The target is a bacterial DUF4440 domain-containing protein.

Target sequence: MTKAQWAAGMKDPTNVAAQSKDMADDYTEFNAQFATRLDGKEMNSRLAEASAKDASRGIAAEMTNPKVQVYNGDVAILTYNYVGMTRDKDGKTEPNRAKSTRVYVKKGDKWMLVHANFAADPLPKD

Starting minibinder, 74 residues: MLEKYKKYFPEEVIEALEKYFDLIKERFKGNEELAEVLSEILLKEALILSEYTDDLETYDKVFKKLLNFKFIRR

Co-folded model of the target and the binder:
């Protein structure tokens, strides 16, 4: 996996179409917002496209503590601590965090995203 | 869409599903595509929860998270 391909997977929290471009048709996702696995690129695309019309959005995002593990020359696991901010429709900002895992499989010259887990990363409560 | 699942859930869970279908439609009024996708996810969440809990408070806590959905790449 090249640094450029790895960086492209990191770059695009706001460009829905570009993220879908390198996603496998059988992509799966765990996301702390849902109590179920999301199955398929199509489901992800429907959510992303519908959400582009919504007022809530991310206003900052950072991939911290990144690590890439490559196996057999064609499987890559990217893990990191996501730190970001969102603004709701009322202008209120909220921090958000995740322990993120992305799994890629190489097809030709491209690393295709086949799985992601955006696990909860709660801060301690008072 | 709910008709084919009414046989598989206790009546109290069906009532919760109907409540949250309406709440999702209201919360995302003007964006029918998003409401539809989230309603499909709501049903899948109910199916998963039915495998390990009968607690209606747990269903409610899980379902209401969809009302705060924000699409964020993490």
């Amino acid at each position: 996996m090249t640094k450029a391909q790895w960086a492209a997977g990191m770059k695009d929290p706001t460009n829905v179409a570009a993220q879908s471009k390198d996603m496998a048709d059988d992509y799966t996702e765990f996301n702390a917002q849902f109590a179920t696995r999301l199955d398929g690129k199509e489901m992800n695309s429907r959510l992303a496209e519908a959400s582009a019309k919504d007022a809530s959005r991310g206003i900052a995002a950072e991939m911290t503590n990144p690590k890439v593990q490559v196996y057999n020359g064609d499987v890559a696991i990217l893990t990191y601590n996501y730190v970001g901010m969102t603004r709701d429709k009322d202008g209120k900002t909220e921090p958000n965090r995740a322990k993120s895992t992305r799994v890629y499989v190489k097809k030709g010259d491209k690393w295709m995203l086949v799985h992601a887990n955006f696990a909860a990363d709660p801060l301690p409560k008072d | 869409m709910l008709e084919k699942y009414k046989k598989y859930f206790p009546e109290e869970v069906i009532e919760a599903l109907e409540k949250y279908f309406d709440l999702i439609k209201e919360r995302f009024k003007g964006n029918e595509e998003l409401a539809e996708v989230l309603s499909e996810i709501l049903l899948k969440e109910a199916l998963i929860l039915s495998e390990y809990t009968d607690d209606l408070e747990t269903y409610d806590k899980v379902f209401k998270k969809l009302l705060n959905f924000k699409f964020i790449r993490r």

All structures and binding changes here are computed predictions, not laboratory measurements.

## Trial 1: Leu34

For phenylalanine in place of the binder's Leu34, predicted binding to the target is lower. The leucine, in helix 3, rests against target Ala50. The ring also reaches target Leu47, Ser51 and Asp54, but binder Leu38 loses contact with the target's own Phe34. The added bulk may disturb neighbouring packing. The starting design remains the incumbent, the best so far and the basis of the next trial.

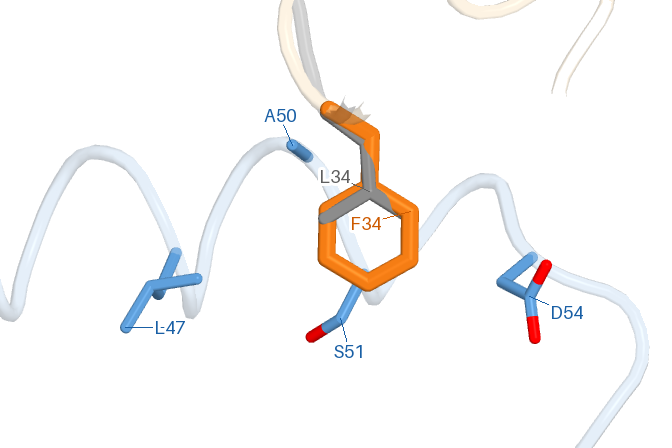
Phenylalanine (orange) in place of Leu34 (gray), with target Leu47, Ala50, Ser51 and Asp54 in blue. These views use one predicted model apiece and draw its polar contacts as dashes; only those that persist from model to model count as bonds in the text.

## Trial 2: Phe28 and Leu66

Once histidine is in place of Phe28 and serine in place of Leu66, affinity is expected to be about the same. Position 28, in helix 2, has no steady target contact with either side chain. In helix 4, serine touches target Phe34 as leucine does, suggesting that this contact may not need a large side chain. Neither replacement is kept.

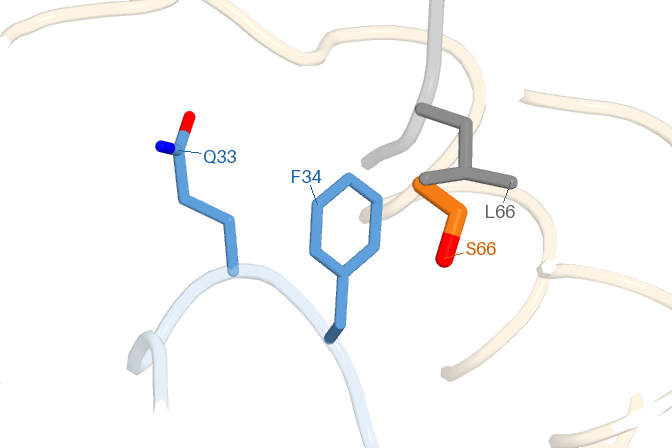
Serine in place of Leu66, with target Gln33 and Phe34.

## Trial 3: Arg74

Compared with the incumbent, the binder carrying valine in place of Arg74 shows essentially no change in predicted affinity. Either terminal residue lies against target Tyr82, Ala98 and Phe118 and hydrogen bonds through its backbone to target Tyr80. Valine adds a backbone bond to target Ser100. Arginine's charge appears dispensable, but the incumbent stands.

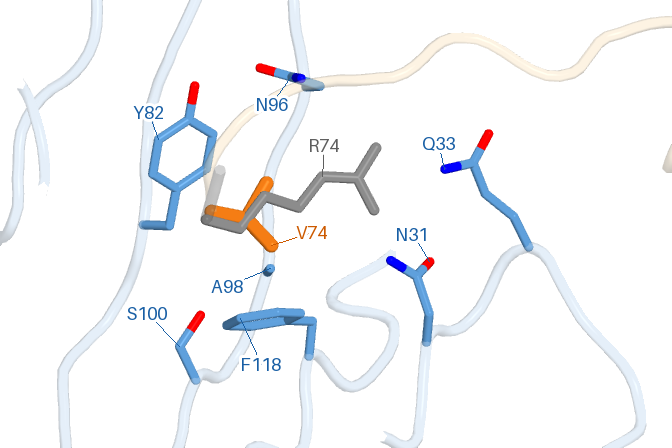
Valine in place of Arg74, with target residues including Tyr82, Ala98, Ser100 and Phe118.

## Trial 4: Glu45

For aspartate in place of Glu45, modelled binding is lower. The glutamate, in helix 3, lies along target Ala35 and Thr36 and hydrogen bonds to the Ala35 backbone. Aspartate adds bonding to Thr36, but binder Leu38, Lys44 and Lys65 lose contacts with target Phe34, Thr36 and Ala32, respectively. The shorter side chain may engage this target loop at its neighbours' expense, and Glu45 stays.

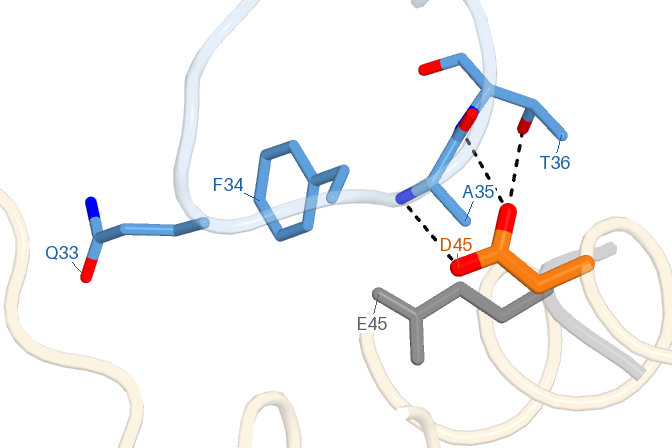
Aspartate in place of Glu45, with target Gln33, Phe34, Ala35 and Thr36.

## Trial 5: Phe69 and Ile72

Once tyrosine is in place of Phe69 and serine in place of Ile72, affinity is predicted to be higher. Both lie in the binder's C-terminal loop. Tyrosine keeps the ring's contacts with target Gln33, Phe34 and Leu47, and its hydroxyl allows a hydrogen bond to target Ser51. Serine gives up isoleucine's packing against target Tyr82 and Thr86, only grazing Tyr82 and Asn96. The new bond is a plausible contributor, but neither replacement is tested alone. Both enter the incumbent.

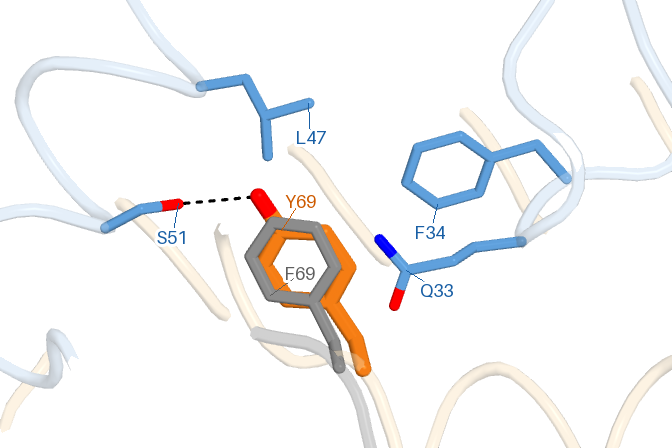
Tyrosine in place of Phe69, with target Gln33, Phe34, Leu47 and Ser51.

## Trial 6: Ile41

Against the incumbent, the binder with leucine in place of Ile41 shows a predicted loss of affinity. Isoleucine, in helix 3, sits on the target's hydrophobic Phe34 and Leu38. Leucine keeps these and reaches target Met43, while binder Lys44 leaves target Thr36. Since the two side chains are isomers, shape probably makes the difference. Ile41 is retained.

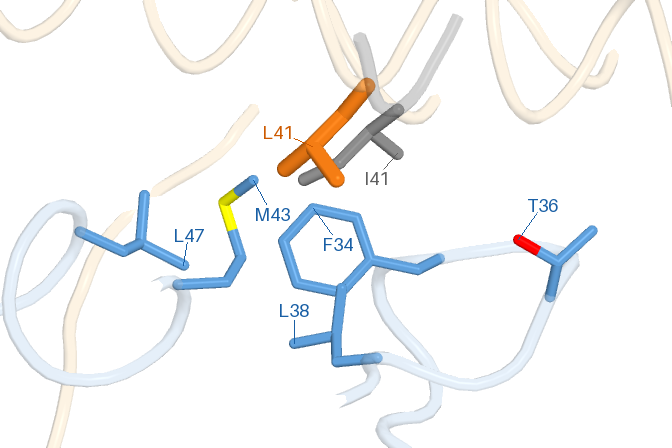
Leucine in place of Ile41, with target Phe34, Thr36, Leu38, Met43 and Leu47.

## Trial 7: Ile48

For valine in place of Ile48, computed binding is higher. Isoleucine, in helix 3, only brushes target Ala35 and Thr36, whereas valine settles against Thr36. Farther away, binder Ser72 and Arg74 gain hydrogen bonds to target Asn96. A side chain shorter by one carbon may let the helix seat better against the target loop. Val48 is carried forward.

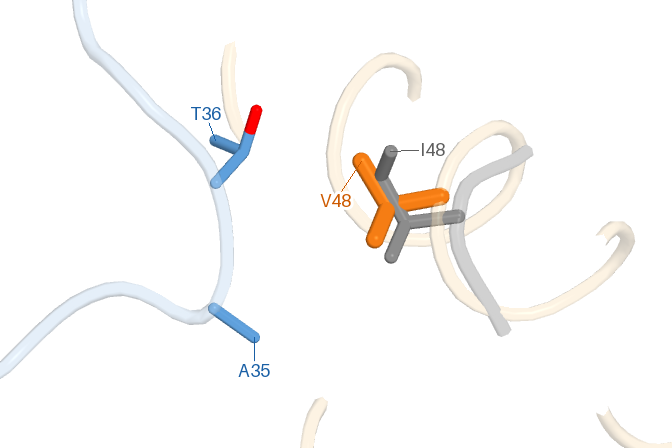
Valine in place of Ile48, with target Ala35 and Thr36.

## Trial 8: Glu45

Once serine is in place of Glu45, modelled affinity is roughly unchanged. Serine makes only glancing contact with target Ala35 and Thr36, giving up glutamate's packing and its bond to the Ala35 backbone. Binder Val62 now meets Ala35, which may compensate. Glutamate's contacts therefore seem not to be essential, though it stays in the incumbent.

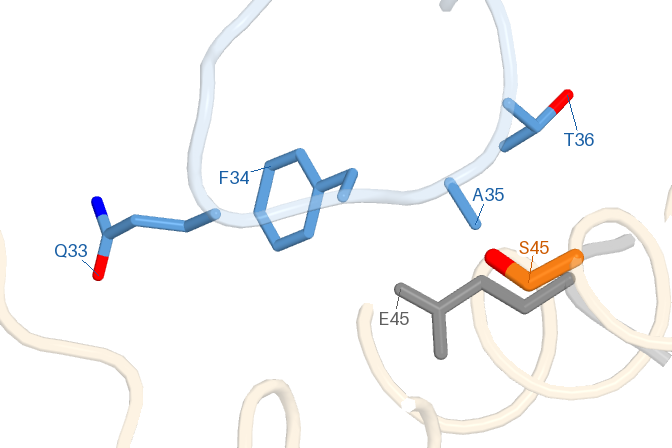
Serine in place of Glu45, with target Gln33, Phe34, Ala35 and Thr36.

## Trial 9: Ser72

Relative to the incumbent, the binder carrying glutamine in place of Ser72 shows about the same predicted affinity. Serine hydrogen bonds to target Asn96, and the longer glutamine leans against that residue instead. This loop position seems to accept either polar side chain. Ser72 remains.

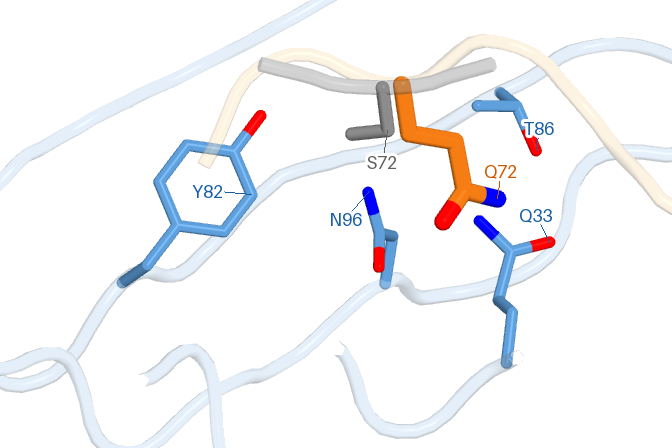
Glutamine in place of Ser72, with target Gln33, Tyr82, Thr86 and Asn96.

## Trial 10: Glu45 and Lys65

For asparagine in place of Glu45 together with alanine in place of Lys65, predicted binding is much lower. Asparagine touches and hydrogen bonds to target Thr36 but lets go of Ala35. Alanine, in helix 4, cannot make lysine's bond to the backbone of target Ala32, and binder Lys44 comes away from target Thr36 and Met43. Loosening several holds on one target loop may explain the drop, although each replacement's share is unknown. Both are discarded.

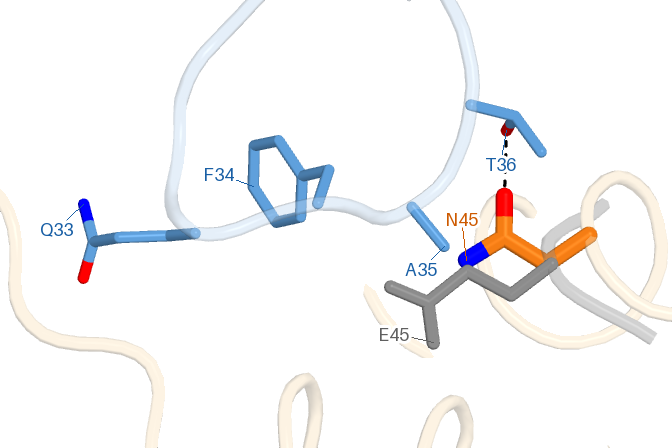
Asparagine in place of Glu45, with target Gln33, Phe34, Ala35 and Thr36.

## Trial 11: Ile41

Once tyrosine is in place of Ile41, affinity is expected to be lower. Tyrosine keeps target Phe34 and Leu38 and extends to Met43 and Leu47, while binder Lys44 loses target Thr36 and Met43. As with leucine here, wider reach comes with a neighbour's loss, suggesting a space that suits isoleucine's shape. The incumbent stands.

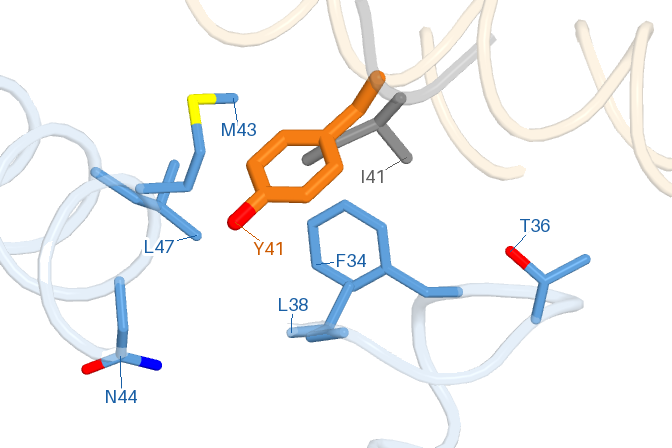
Tyrosine in place of Ile41, with target residues including Phe34, Leu38, Met43 and Leu47.

## Trial 12: Leu34 and Ile41

Compared with the incumbent, the binder carrying isoleucine in place of Leu34 and phenylalanine in place of Ile41 shows a large predicted loss of affinity. Position 34 still meets target Ala50, and position 41 still meets target Phe34 and Leu38. However, binder Leu38 parts from target Phe34, and binder Lys44 from target Thr36 and Met43. Crowding by a ring at 41 would fit the tyrosine result, but Ile34 may contribute too. Neither is kept.

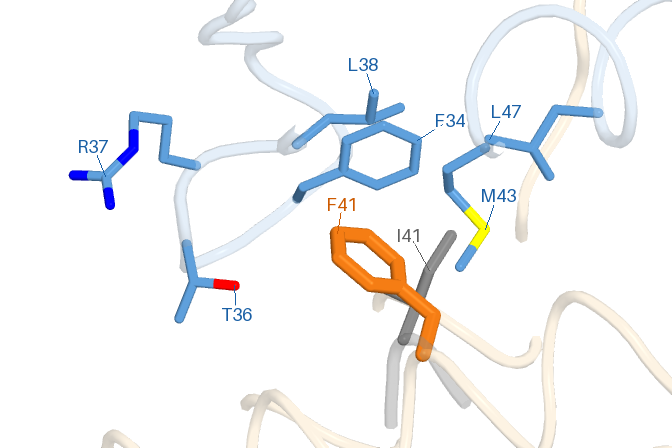
Phenylalanine in place of Ile41, with target residues including Phe34, Thr36, Leu38 and Met43.

## Trial 13: Leu66

For phenylalanine in place of Leu66, computed binding is lower. Both side chains touch target Phe34, but with the ring present, binder Lys65 loses its bond to target Ala32. Binder Lys44 trades its packing against target Thr36 and Met43 for a bond to the backbone of target Arg37, near that residue's positive charge. The bulk may shift the binder unfavorably, and the replacement is dropped.

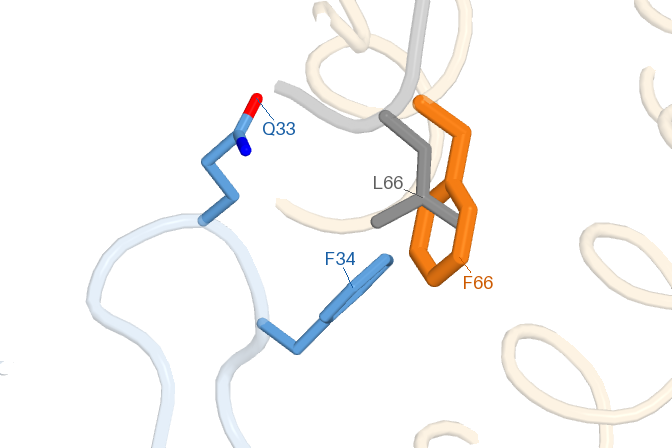
Phenylalanine in place of Leu66, with target Gln33 and Phe34.

## Trial 14: Glu45

Once tryptophan is in place of Glu45, affinity is predicted to be far lower. Tryptophan covers target Phe34, Ala35 and Thr36, hydrogen bonding to Thr36 instead of the Ala35 backbone. Binder Lys44, Lys65 and Ser72 lose contacts with target Met43, Ala32 and Asn96, respectively. The indole is probably too large to fit without displacing other parts of the binder. Glu45 stays.

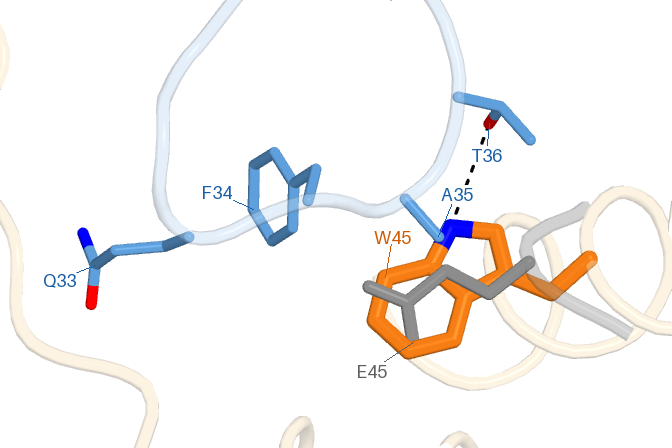
Tryptophan in place of Glu45, with target Gln33, Phe34, Ala35 and Thr36.

## Trial 15: Lys65

Against the incumbent, the binder with serine in place of Lys65 shows no appreciable change in modelled affinity. The bond to the backbone of target Ala32 disappears, and serine scarcely reaches target Gln33. Losing that bond alone thus seems unlikely to explain the declines in trials 4, 10, 13 and 14. Lys65 is retained.

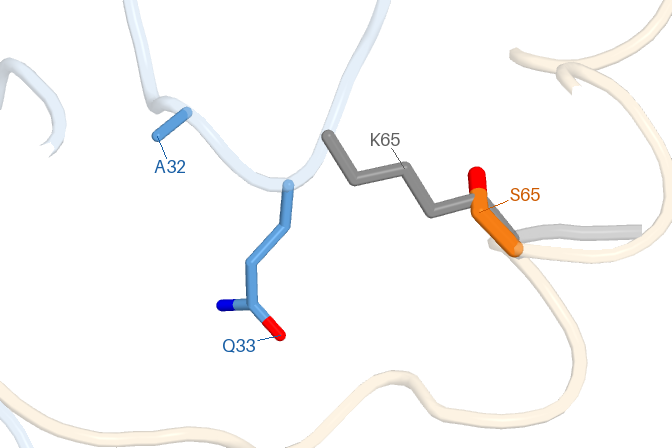
Serine in place of Lys65, with target Ala32 and Gln33.

## Trial 16: Leu66

For threonine in place of Leu66, predicted binding is higher. Threonine preserves the contact with target Phe34, and binder Val62 gains one with target Ala35, although binder Arg74 loses its bond to target Asn96. A compact, branched side chain may let helix 4 sit closer. Smallness alone is probably not enough, since serine, paired with His28, brings no predicted gain. Thr66 joins the incumbent.

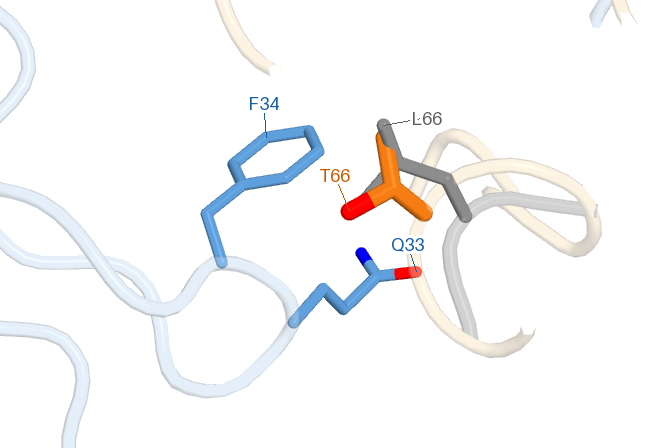
Threonine in place of Leu66, with target Gln33 and Phe34.

## Trial 17: Glu45

Once proline is in place of Glu45, expected affinity is lower. Proline still touches target Ala35 and Thr36, without the bond to the Ala35 backbone. Binder Lys44, Val48 and Val62 lose contact with target Met43, Thr36 and Ala35, respectively. Proline lacks the amide hydrogen that helices rely on, so it may distort helix 3. It is not kept.

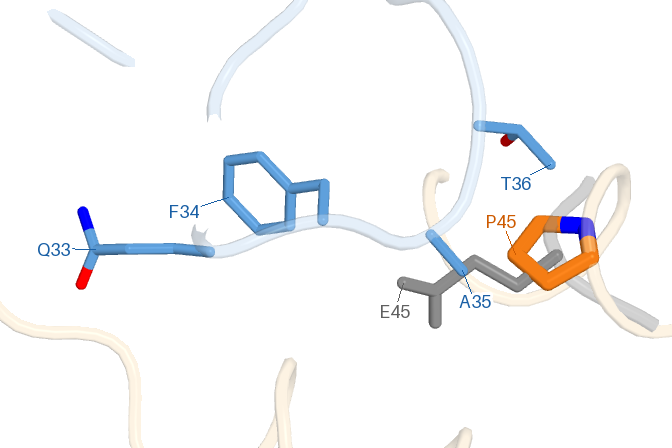
Proline in place of Glu45, with target Gln33, Phe34, Ala35 and Thr36.

## Trial 18: Glu36

Relative to the incumbent, the binder carrying tryptophan in place of Glu36 shows a computed loss of affinity. Either side chain at this helix 3 position only skims target Arg46, and the binder's tail even gains contacts, including a salt bridge from its Arg74 to target Glu29. The contacts do not explain this result. Glu36 remains.

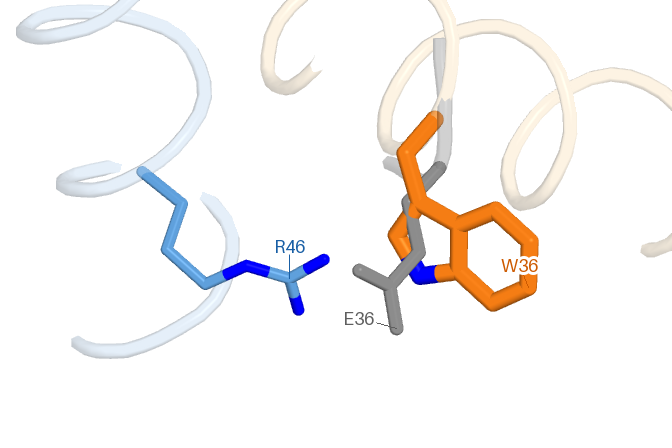
Tryptophan in place of Glu36, with target Arg46.

## Trial 19: Arg74

For threonine in place of Arg74, predicted binding is about steady. The backbone keeps its bond to target Tyr80 and switches another from target Arg102 to Ser100. Packing against target Ala98 and Phe118 persists and extends to Tyr82. As with valine, backbone bonding and packing seem to matter more than charge. The incumbent is unchanged.

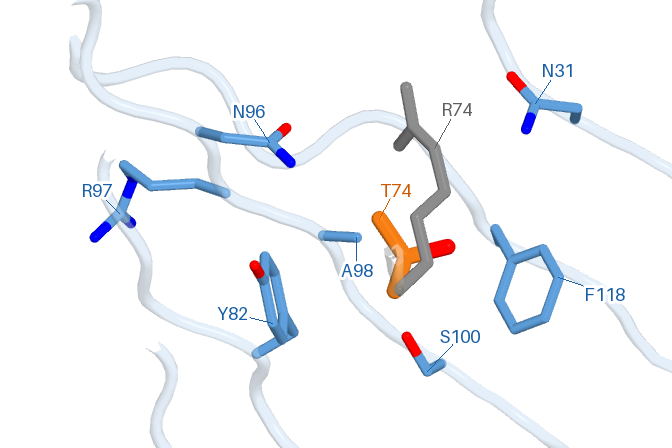
Threonine in place of Arg74, with target residues including Tyr82, Ala98, Ser100 and Phe118.

## The design and its target

The best design is the one from trial 16, with valine in place of Ile48, threonine in place of Leu66, tyrosine in place of Phe69 and serine in place of Ile72. Its predicted binding is far better than that of the starting design, and its interface is modelled with confidence.

Final sequence: MLEKYKKYFPEEVIEALEKYFDLIKERFKGNEELAEVLSEILLKEALVLSEYTDDLETYDKVFKKTLNYKFSRR

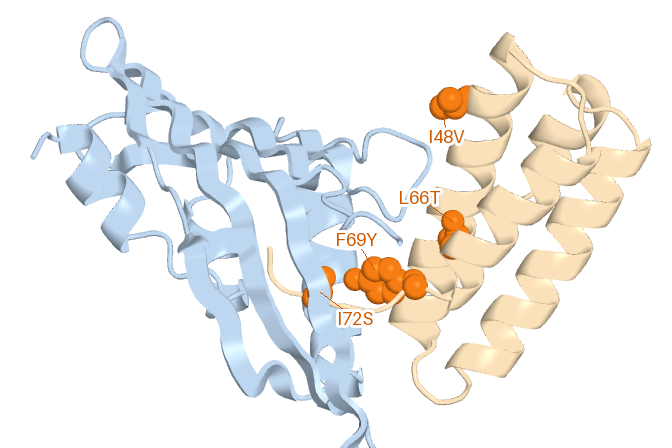
The final complex, with the target in pale blue, the binder in pale orange and the side chains that differ from the start as orange spheres.

The predictions favor a hydrophobic centre in which binder Leu34, Val37, Leu38 and Ile41 cover the target's Phe34, Leu38, Leu47 and Ala50, with isoleucine preferred over every alternative tried at 41. Beside it, binder Glu33 and Glu40 form salt bridges with target Lys53 and Arg46, though no trial tests them.

Along the target loop from Ala32 to Thr36, the predictions favor compact, branched side chains: valine at binder position 48 and threonine at 66. Position 45 accepts glutamate or serine, and 65 accepts lysine or serine. In the binder's tail, they favor the pairing of Tyr69, which reaches target Ser51, with a polar residue at 72. Position 74 bonds through its backbone and tolerates arginine, valine or threonine.

The predictions disfavor aromatic side chains at binder positions 34, 36, 41, 45 and 66, as well as aspartate or proline at 45 and the pairing of Asn45 with Ala65. Extra contacts at a replaced residue often come with losses nearby, and every variant that separates binder Lys44 from target Thr36 has lower predicted affinity. The modelled interface favors side chains that fit while leaving their neighbours seated.